# Substitutions in an antibody Fv against an AIG2-like protein

The target is a gamma-glutamylcyclotransferase AIG2-like domain-containing protein.

Target sequence: MFAIVYGTLKQGHSNNGILKNSKFVVGGVVRGFKLYYAGFPVAAPSEGDCIKVEVWDIGNPENDKTATETLQRLDWLEGYREDAPDGSMYLRKPVTVFTDDGGRVEGQMYVGNSRSWRDFKAMREMGKDETGIYQWP

Starting Fv, with heavy chain (HC) and light chain (LC) each numbered sequentially: VH: QVQLVQSGAEVKKPGSSVKVSCKASGYTFTDYFINWVRQAPGQGLEWMGEILPGYDLLYYNEKFKAKATITADKSTSTAYMELSSLRSEDTAVYYCARIDVRGNLVMDYWGQGTTVTVSS VL: DIQMTQSPSSLSASVGDRVTITCRASQDIFPILNWYQQKPGKAPKLLIYYADNLQSGVPSRFSGSGSGTDFTFTISSLQPEDIATYFCQQNFGATPTFGGGTKVEIK

Modelled complex:
């Protein structure tokens, strides 16, 4: 399973320690999203926009205890409730990453739950880099 | 060694303006939000707005959008907040505080505060 | 804006007492709540972030708990240097907001 991270889980950021038993694979972009800030970075759907991400290999949560524990800690951090997704802070969703080496990978990314973040337009929007891509610094 | 040092106390007449400074040292100024928080007697703490100097990001609490102007000078690592059309209810202590975008996203270091007194 | 209702507004306790302060949010803010200490004439100081994480250098007698709408801050054994006003602060909404504060005194 690939975890796709864009905020405090990135290398050099406060929550990266959750990925201590995981491996960084490659950087890339995810299309169709922009970033907001409301106490945490929040990816939200936005047609025509892109966000900069990191791809991390967490192993196989279905048959590796370490990978299961990593996924549980990610879900805990992101407030994702698999059995009650509507009450979640973020939703864990499949995304395609267009990798920096020119490839593509499929992974799981935590995106803002519109039921929890009721009005993204009222939130503080993050800036873009020189290429027009949203990035958490 | 992280420090936010604010300008000194101000006594102002109604209708005038004041510009409070917040000089940062001991860290990379452009990597941190500078937040402004006011504390008026009897009202507690109120967040006024923030700036991320490295990204030209600037947000205001709607309550203060017409009152305050937040700026930063990257060359001197100094944030500013100007209060316009001062009234007696603007009498308060004004704090700057930083948020590390790579850290826990909390106001971890605060300036000492600047007392602004507006009296006729 | 998310309203934070903090209680009590003041309390008086003896050295060694357990002190408990509560904050209630007007909506679900998950664990995105901080606690600050402010001594007279001083800037606020961060004690606890994300409901239950102790900031570096803060004594272990301070703790926090809660998620959703109801949050608790505890001093396990009140010390003379803990005379201060304590504030909760949510950082989930578009505008950070603070509780009204709790003034803690030693009798």
């Amino acid at each position: 399973m690939f975890a796709i991270v864009y905020g405090t889980l990135k290398q050099g950021h406060s929550n990266n320690g959750i990925l201590k038993n995981s491996k960084f694979v490659v950087g890339g972009v995810v299309r169709g999203f922009k970033l907001y800030y409301a106490g945490f970075p929040v990816a939200a759907p936005s047609e025509g926009d892109c966000i900069k991400v990191e791809v991390w290999d967490i192993g196989n949560p279905e048959n590796d205890k370490t990978a299961t524990e990593t996924l549980q800690r990610l879900d805990w951090l992101e407030g994702y409730r698999e059995d009650a997704p509507d009450g979640s802070m973020y939703l864990r969703k499949p995304v395609t990453v267009f990798t920096d080496d020119g490839g593509r990978v499929e992974g799981q990314m935590y995106v803002g739950n519109s039921r929890s973040w009721r009005d993204f337009k009222a939130m503080r929007e993050m800036g873009k880099d020189e290429t027009g891509i949203y990035q958490w610094p | 060694q992280v420090q936010l040092v604010q300008s000194g106390a101000e006594v102002k007449k109604p209708g005038s303006s004041v510009k409070v400074s917040c000089k940062a040292s001991g860290y990379t100024f452009t990597d941190y939000f500078i937040n402004w928080v006011r504390q008026a007697p009897g009202q507690g703490l109120e967040w006024m707005g923030e700036i991320l100097p490295g990204y030209d990001l600037l947000y205001y609490n709607e309550k203060f959008k017409a009152k305050a102007t937040i700026t930063a000078d990257k060359s001197t690592s100094t944030a500013y907040m100007e209060l316009s059309s001062l009234r007696s209810e603007d009498t308060a202590v004004y704090y700057c505080a930083r948020i590390d975008v790579r850290g826990n996203l909390v106001m971890d270091y605060w300036g000492q505060g600047t007392t602004v007194t507006v009296s006729s | 804006d998310i309203q934070m209702t903090q209680s009590p507004s003041s309390l008086s306790a003896s050295v060694g007492d357990r002190v408990t302060i509560t904050c209630r949010a007007s909506q679900d803010i998950f664990p995105i709540l901080n606690w600050y200490q402010q001594k007279p004439g001083k800037a606020p100081k961060l004690l606890i972030y994300y409901a239950d994480n102790l900031q570096s250098g803060v004594p272990s007698r301070f703790s926090g708990s809660g998620s959703g709408t109801d949050f608790t801050f505890t001093i396990s054994s009140l010390q003379p240097e803990d005379i201060a006003t304590y504030f909760c602060q949510q950082n989930f909404g578009a505008t950070p907001t603070f509780g009204g504060g709790t003034k803690v005194e030693i009798k």

Every structure here is modelled, and each effect reflects a computed assessment of the interface rather than a measurement.

1. In the starting design, our first template, HC Y59 in CDR-H2 lies against target R124 and hydrogen-bonds to the backbone of target E125. What happens when HC Y59Q trades its ring for an amide? Result: The predicted stability of the complex is essentially unchanged, and the template stays. Glutamine keeps both interactions, which suggests that the ring is dispensable. Elsewhere, LC N91 and P96 engage target R124, while LC F30 and F92 lose some contact.

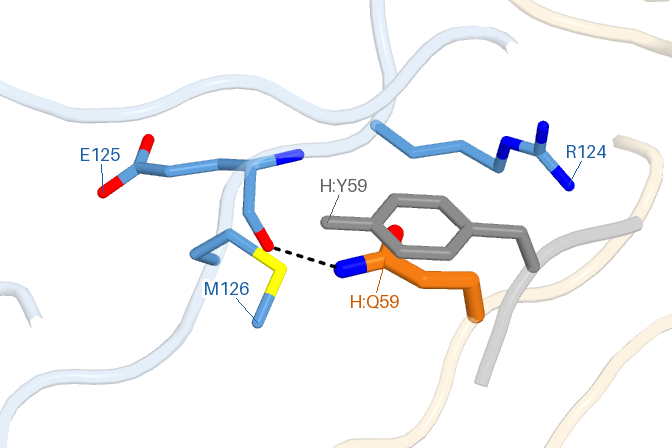
HC Y59Q beside target R124, E125 and M126, with the old side chain gray, the new one orange and target residues blue. The close-ups each come from a single predicted structure, whose polar contacts are dashed; only those that persist from model to model count as bonds in the text.

2. HC L57 in CDR-H2 touches target M126, and HC V101 in CDR-H3 rests on target W136 and P137, with a backbone hydrogen bond to W136. How does HC L57V+Y59Q+V101P fare, with position 59 again starting as the tyrosine beside target R124 and E125? Result: The combination is predicted to stabilize the complex and becomes the template. HC V57 reaches target Y37 as well as M126, while HC Q59 and P101 keep their predecessors' contacts. HC F33 gains target W136, and LC A94 and P96 engage target R124, although HC R102 loses its hydrogen bond to target P137. Proline may stiffen the loop usefully, but no single substitution can be credited.

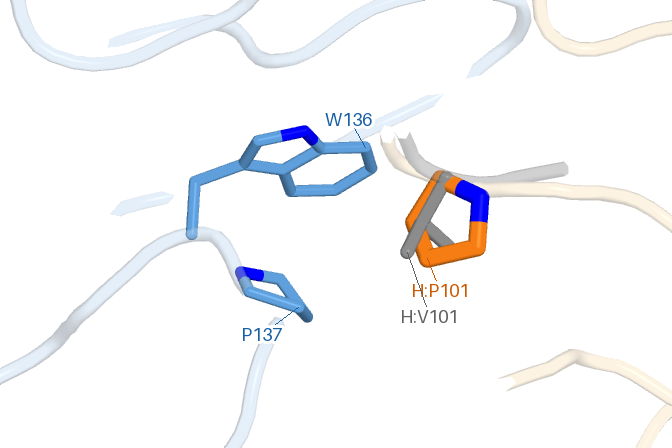
HC V101P with target W136 and P137.

3. HC Y55 in CDR-H2 lays its ring against P137, the last residue of the target. What follows from HC Y55V, which keeps the position hydrophobic but makes it smaller? Result: Valine is predicted to destabilize the complex severely and is not kept. It finds no lasting partner, and other contacts fade, including that of HC V57 with target Y37. The short side chain probably cannot span the gap that tyrosine crosses.

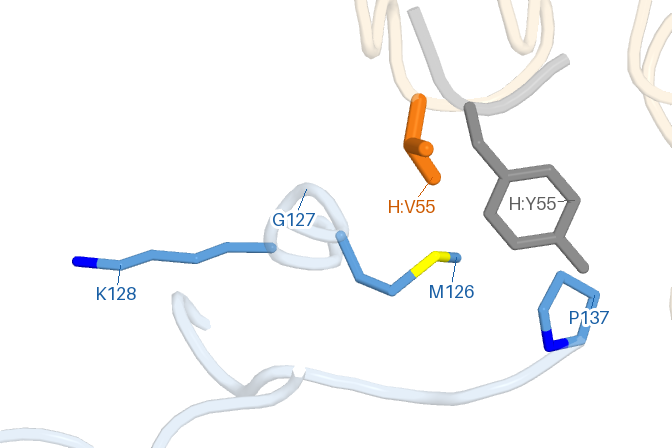
HC Y55V with target M126, G127, K128 and P137.

4. LC P31 in CDR-L1 has no consistent contact with the target. What does LC P31Y do by placing a large aromatic side chain there? Result: This substitution is predicted to stabilize the complex, and it joins the template. The tyrosine settles against target F40 and M89 and hydrogen-bonds to the backbone of L77, in a target helix. The likely gain is that an idle position now covers hydrophobic surface and supplies a polar anchor as well.

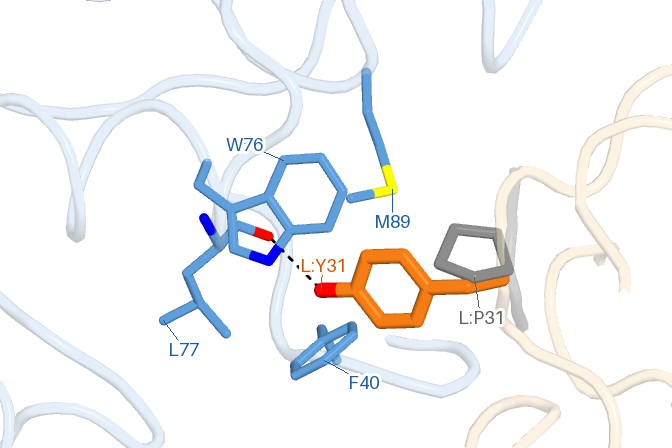
LC P31Y with target F40, W76, L77 and M89.

5. HC Y55 now touches target M126 and P137. LC Y50 in CDR-L2 meets target F40 and hydrogen-bonds to the backbone of target G39. LC N91 in CDR-L3 sits against that glycine, bonds with it backbone to backbone, and also hydrogen-bonds to target R124. What comes of the less polar set HC Y55F with LC Y50W+N91M? Result: Together they are predicted to destabilize the complex, so the template stands. HC F55 retains only target P137, LC W50 touches target N15 and F40 without the hydrogen bond, and LC M91 merely grazes target A38 and G39. Losing the polar links of LC N91 is a plausible cause, though the substitutions are not tested separately.

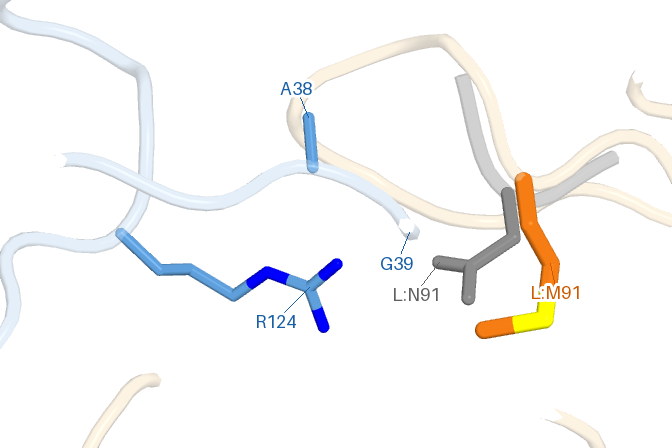
LC N91M with target A38, G39 and R124.

6. HC R102 in CDR-H3 leans on target H13 and makes a backbone-to-backbone hydrogen bond with target S14. What is the effect of removing its length and charge with HC R102V? Result: The model shows no appreciable change in stability, and arginine remains. Valine preserves both interactions. A main-chain hydrogen bond needs no particular side chain, which probably explains the tolerance.

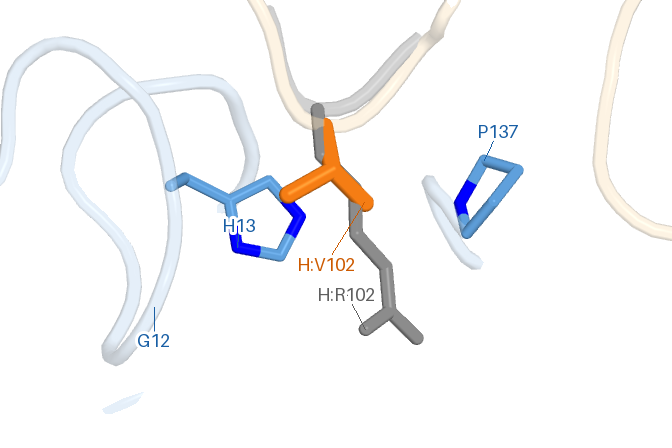
HC R102V with target G12, H13 and P137.

7. In CDR-H3, HC G103 hydrogen-bonds through its backbone to target S14, which HC N104 only brushes. HC Y55 still lies against target M126 and P137. Where does HC Y55W+G103D+N104I leave the complex? Result: Predicted stability is about level with the template, which is retained. HC W55 keeps both partners and adds target Q135. HC D103 loses the hydrogen bond and only skims target T8 and S14, while HC I104 stays marginal. A large ring seems acceptable at position 55, although gains and losses could be cancelling.

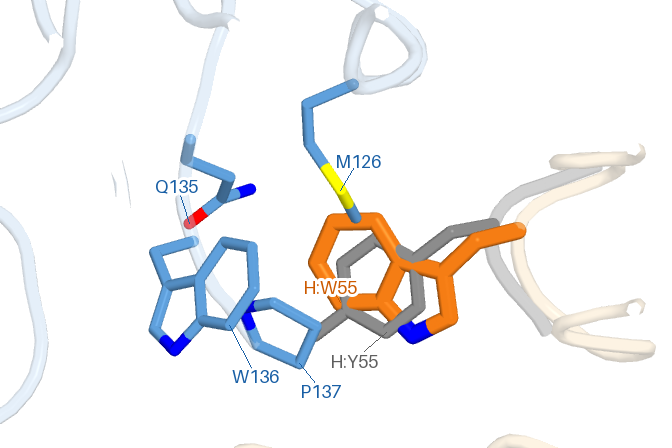
HC Y55W with target M126, Q135, W136 and P137.

8. Consider again LC Y50, with its ring against target F40 and its hydrogen bond to the backbone of target G39. How does the flexible, positively charged side chain of LC Y50R compare? Result: Arginine is predicted to stabilize the complex and is carried into the template. It stays against target F40, but the hydrogen bond disappears and no new partner emerges. Arginine can interact favorably with an aromatic face, yet the contacts alone do not explain the gain.

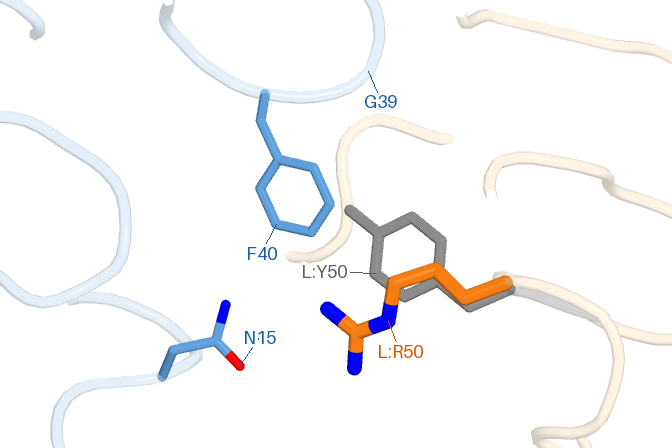
LC Y50R with target N15, G39 and F40.

9. LC F92 in CDR-L3 nestles among target M89, S116 and W117, and its backbone hydrogen-bonds to W117. What happens when LC F92L replaces the ring with a branched aliphatic group? Result: Leucine is predicted to destabilize the complex, so phenylalanine stays. Of the original interactions, only the packing against target W117 survives. Several CDR-H2 contacts also lapse, including the hydrogen bond from HC E50 to target Y37. The broad ring probably bridges these target loops in a way that leucine cannot.

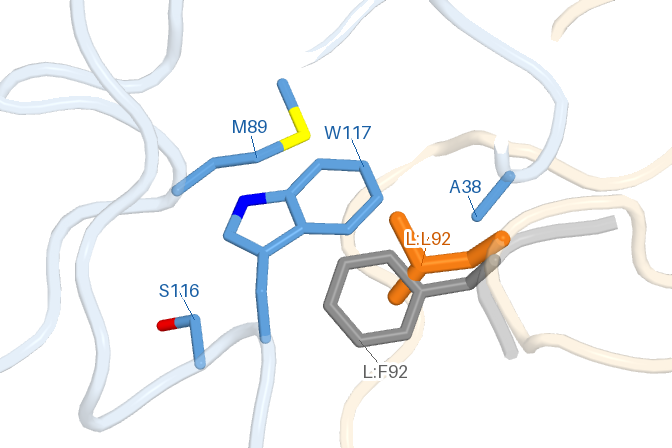
LC F92L with target A38, M89, S116 and W117.

10. HC F33 in CDR-H1 contacts target Y37 and W136, HC G103 bonds to target S14, and LC N91 links target G39 and R124. What do HC F33N+G103P and LC N91D do together? Result: They are predicted to destabilize the complex greatly and are dropped. The model cannot place the antibody reliably, so no new contacts can be described. A lost aromatic ring, a constrained backbone and an added charge could each contribute, but their effects cannot be separated.

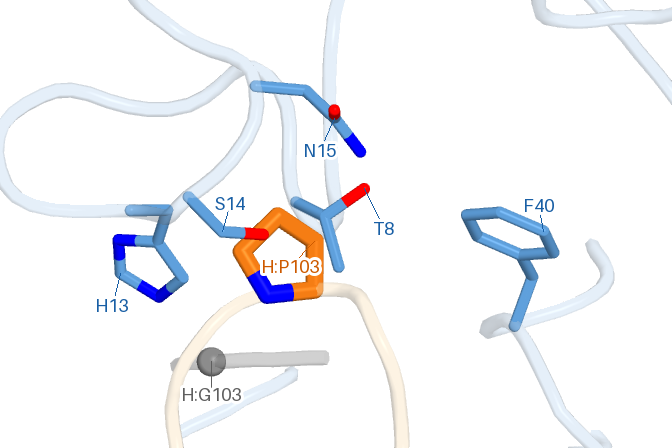
HC G103P, laid onto the earlier design's pose, with target T8, H13, S14, N15 and F40.

11. HC F33 has its ring against target Y37 and W136, HC Y55 covers target M126 and P137, and HC G103 holds target S14 through its backbone. What should we expect from HC F33L+Y55L+G103D? Result: A large destabilization of the complex is predicted, leaving the template in place. HC L33 scarcely reaches target Y37, and HC L55 only grazes target M126, K128 and P137. LC F92 also loses its hydrogen bond to target W117. Since HC D103 keeps the bond to target S14 this time, the missing rings are the likelier cause.

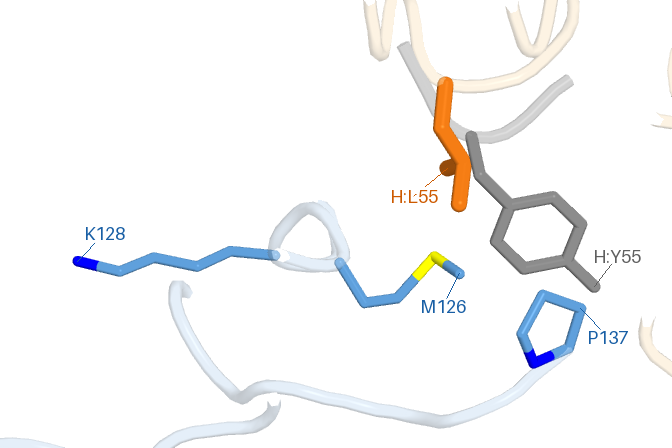
HC Y55L with target M126, K128 and P137.

12. The template has gained LC Y31 and R50 since variant 3, and HC Y55 touches target M126 as well as P137. How does HC Y55V fare in this setting? Result: Once more valine is predicted to destabilize the complex, clearly but less drastically, and it is set aside. It again makes no stable contact. The revised light chain may cushion the loss without replacing what tyrosine provides.

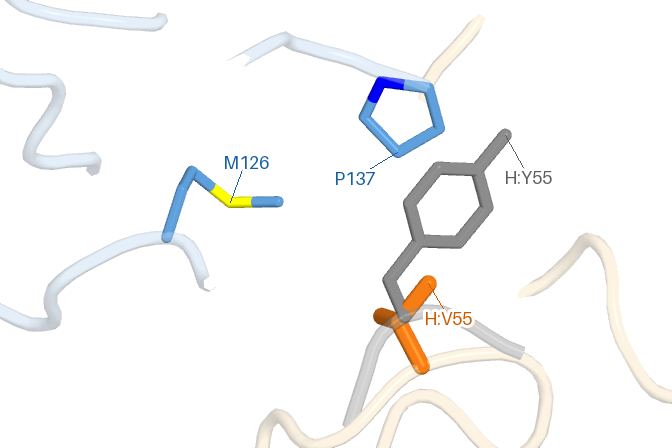
HC Y55V with target M126 and P137.

13. Leucine extends further than valine. What does HC Y55L do on its own, replacing the ring that meets target M126 and P137? Result: It too is predicted to destabilize the complex, and tyrosine is kept. Leucine makes only glancing contact with those residues, so hydrophobicity alone appears insufficient. The penalty is smaller than in variant 11, suggesting that the other substitutions there added to the damage.

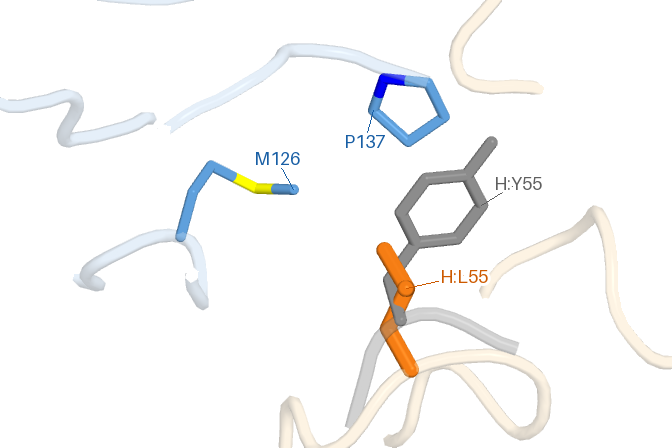
HC Y55L with target M126 and P137.

14. Glutamate offers a flexible chain with a charged tip. What is the outcome when HC Y55E puts it where tyrosine contacts target M126 and P137? Result: The prediction is that glutamate destabilizes the complex, so the template is unchanged. It holds no steady contact, and HC V57 loses target Y37. A carboxylate is probably a poor match for this nonpolar surface.

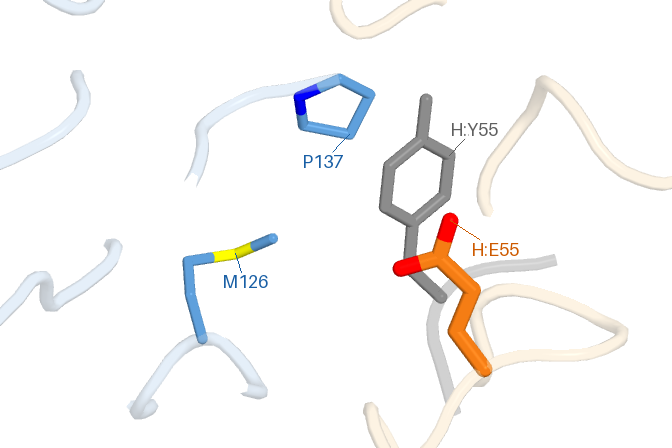
HC Y55E with target M126 and P137.

The best design overall is variant 8, which carries HC L57V+Y59Q+V101P and LC P31Y+Y50R. Its interface is modelled with confidence, and its complex is predicted to be far more stable than that of the starting design.

Final sequence: VH: QVQLVQSGAEVKKPGSSVKVSCKASGYTFTDYFINWVRQAPGQGLEWMGEILPGYDVLQYNEKFKAKATITADKSTSTAYMELSSLRSEDTAVYYCARIDPRGNLVMDYWGQGTTVTVSS VL: DIQMTQSPSSLSASVGDRVTITCRASQDIFYILNWYQQKPGKAPKLLIYRADNLQSGVPSRFSGSGSGTDFTFTISSLQPEDIATYFCQQNFGATPTFGGGTKVEIK

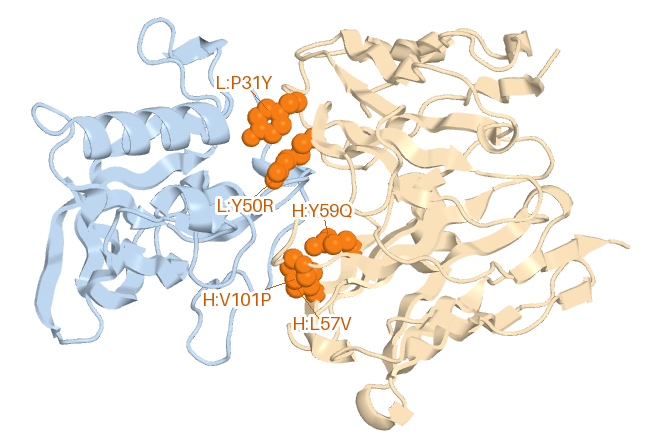
The whole final complex, with the target pale blue, the binder pale orange and side chains that differ from the start as orange spheres.

What does this target want from a binder? The predictions favor aromatic side chains against its hydrophobic patches: HC Y55 at target M126 and P137, LC Y31 at target F40 and M89, and LC F92 at target M89, S116 and W117. HC F33, against target Y37 and W136, probably belongs with them, though it is only replaced in combinations. At LC 50, beside target F40, arginine is favored over tyrosine.

The favored design also surrounds target R124 with polar partners, including a salt bridge from HC E50 and hydrogen bonds from LC N91 and the backbone of LC A94. CDR-H3 holds target S14 and W136 through its main chain, and HC V57 and P101 supply compact nonpolar contacts. HC 59 accepts tyrosine or glutamine, and HC 102 accepts arginine or valine. The predictions argue against aliphatic or acidic residues at HC 55 and leucine at LC 92, and more tentatively against replacing HC F33 or LC N91.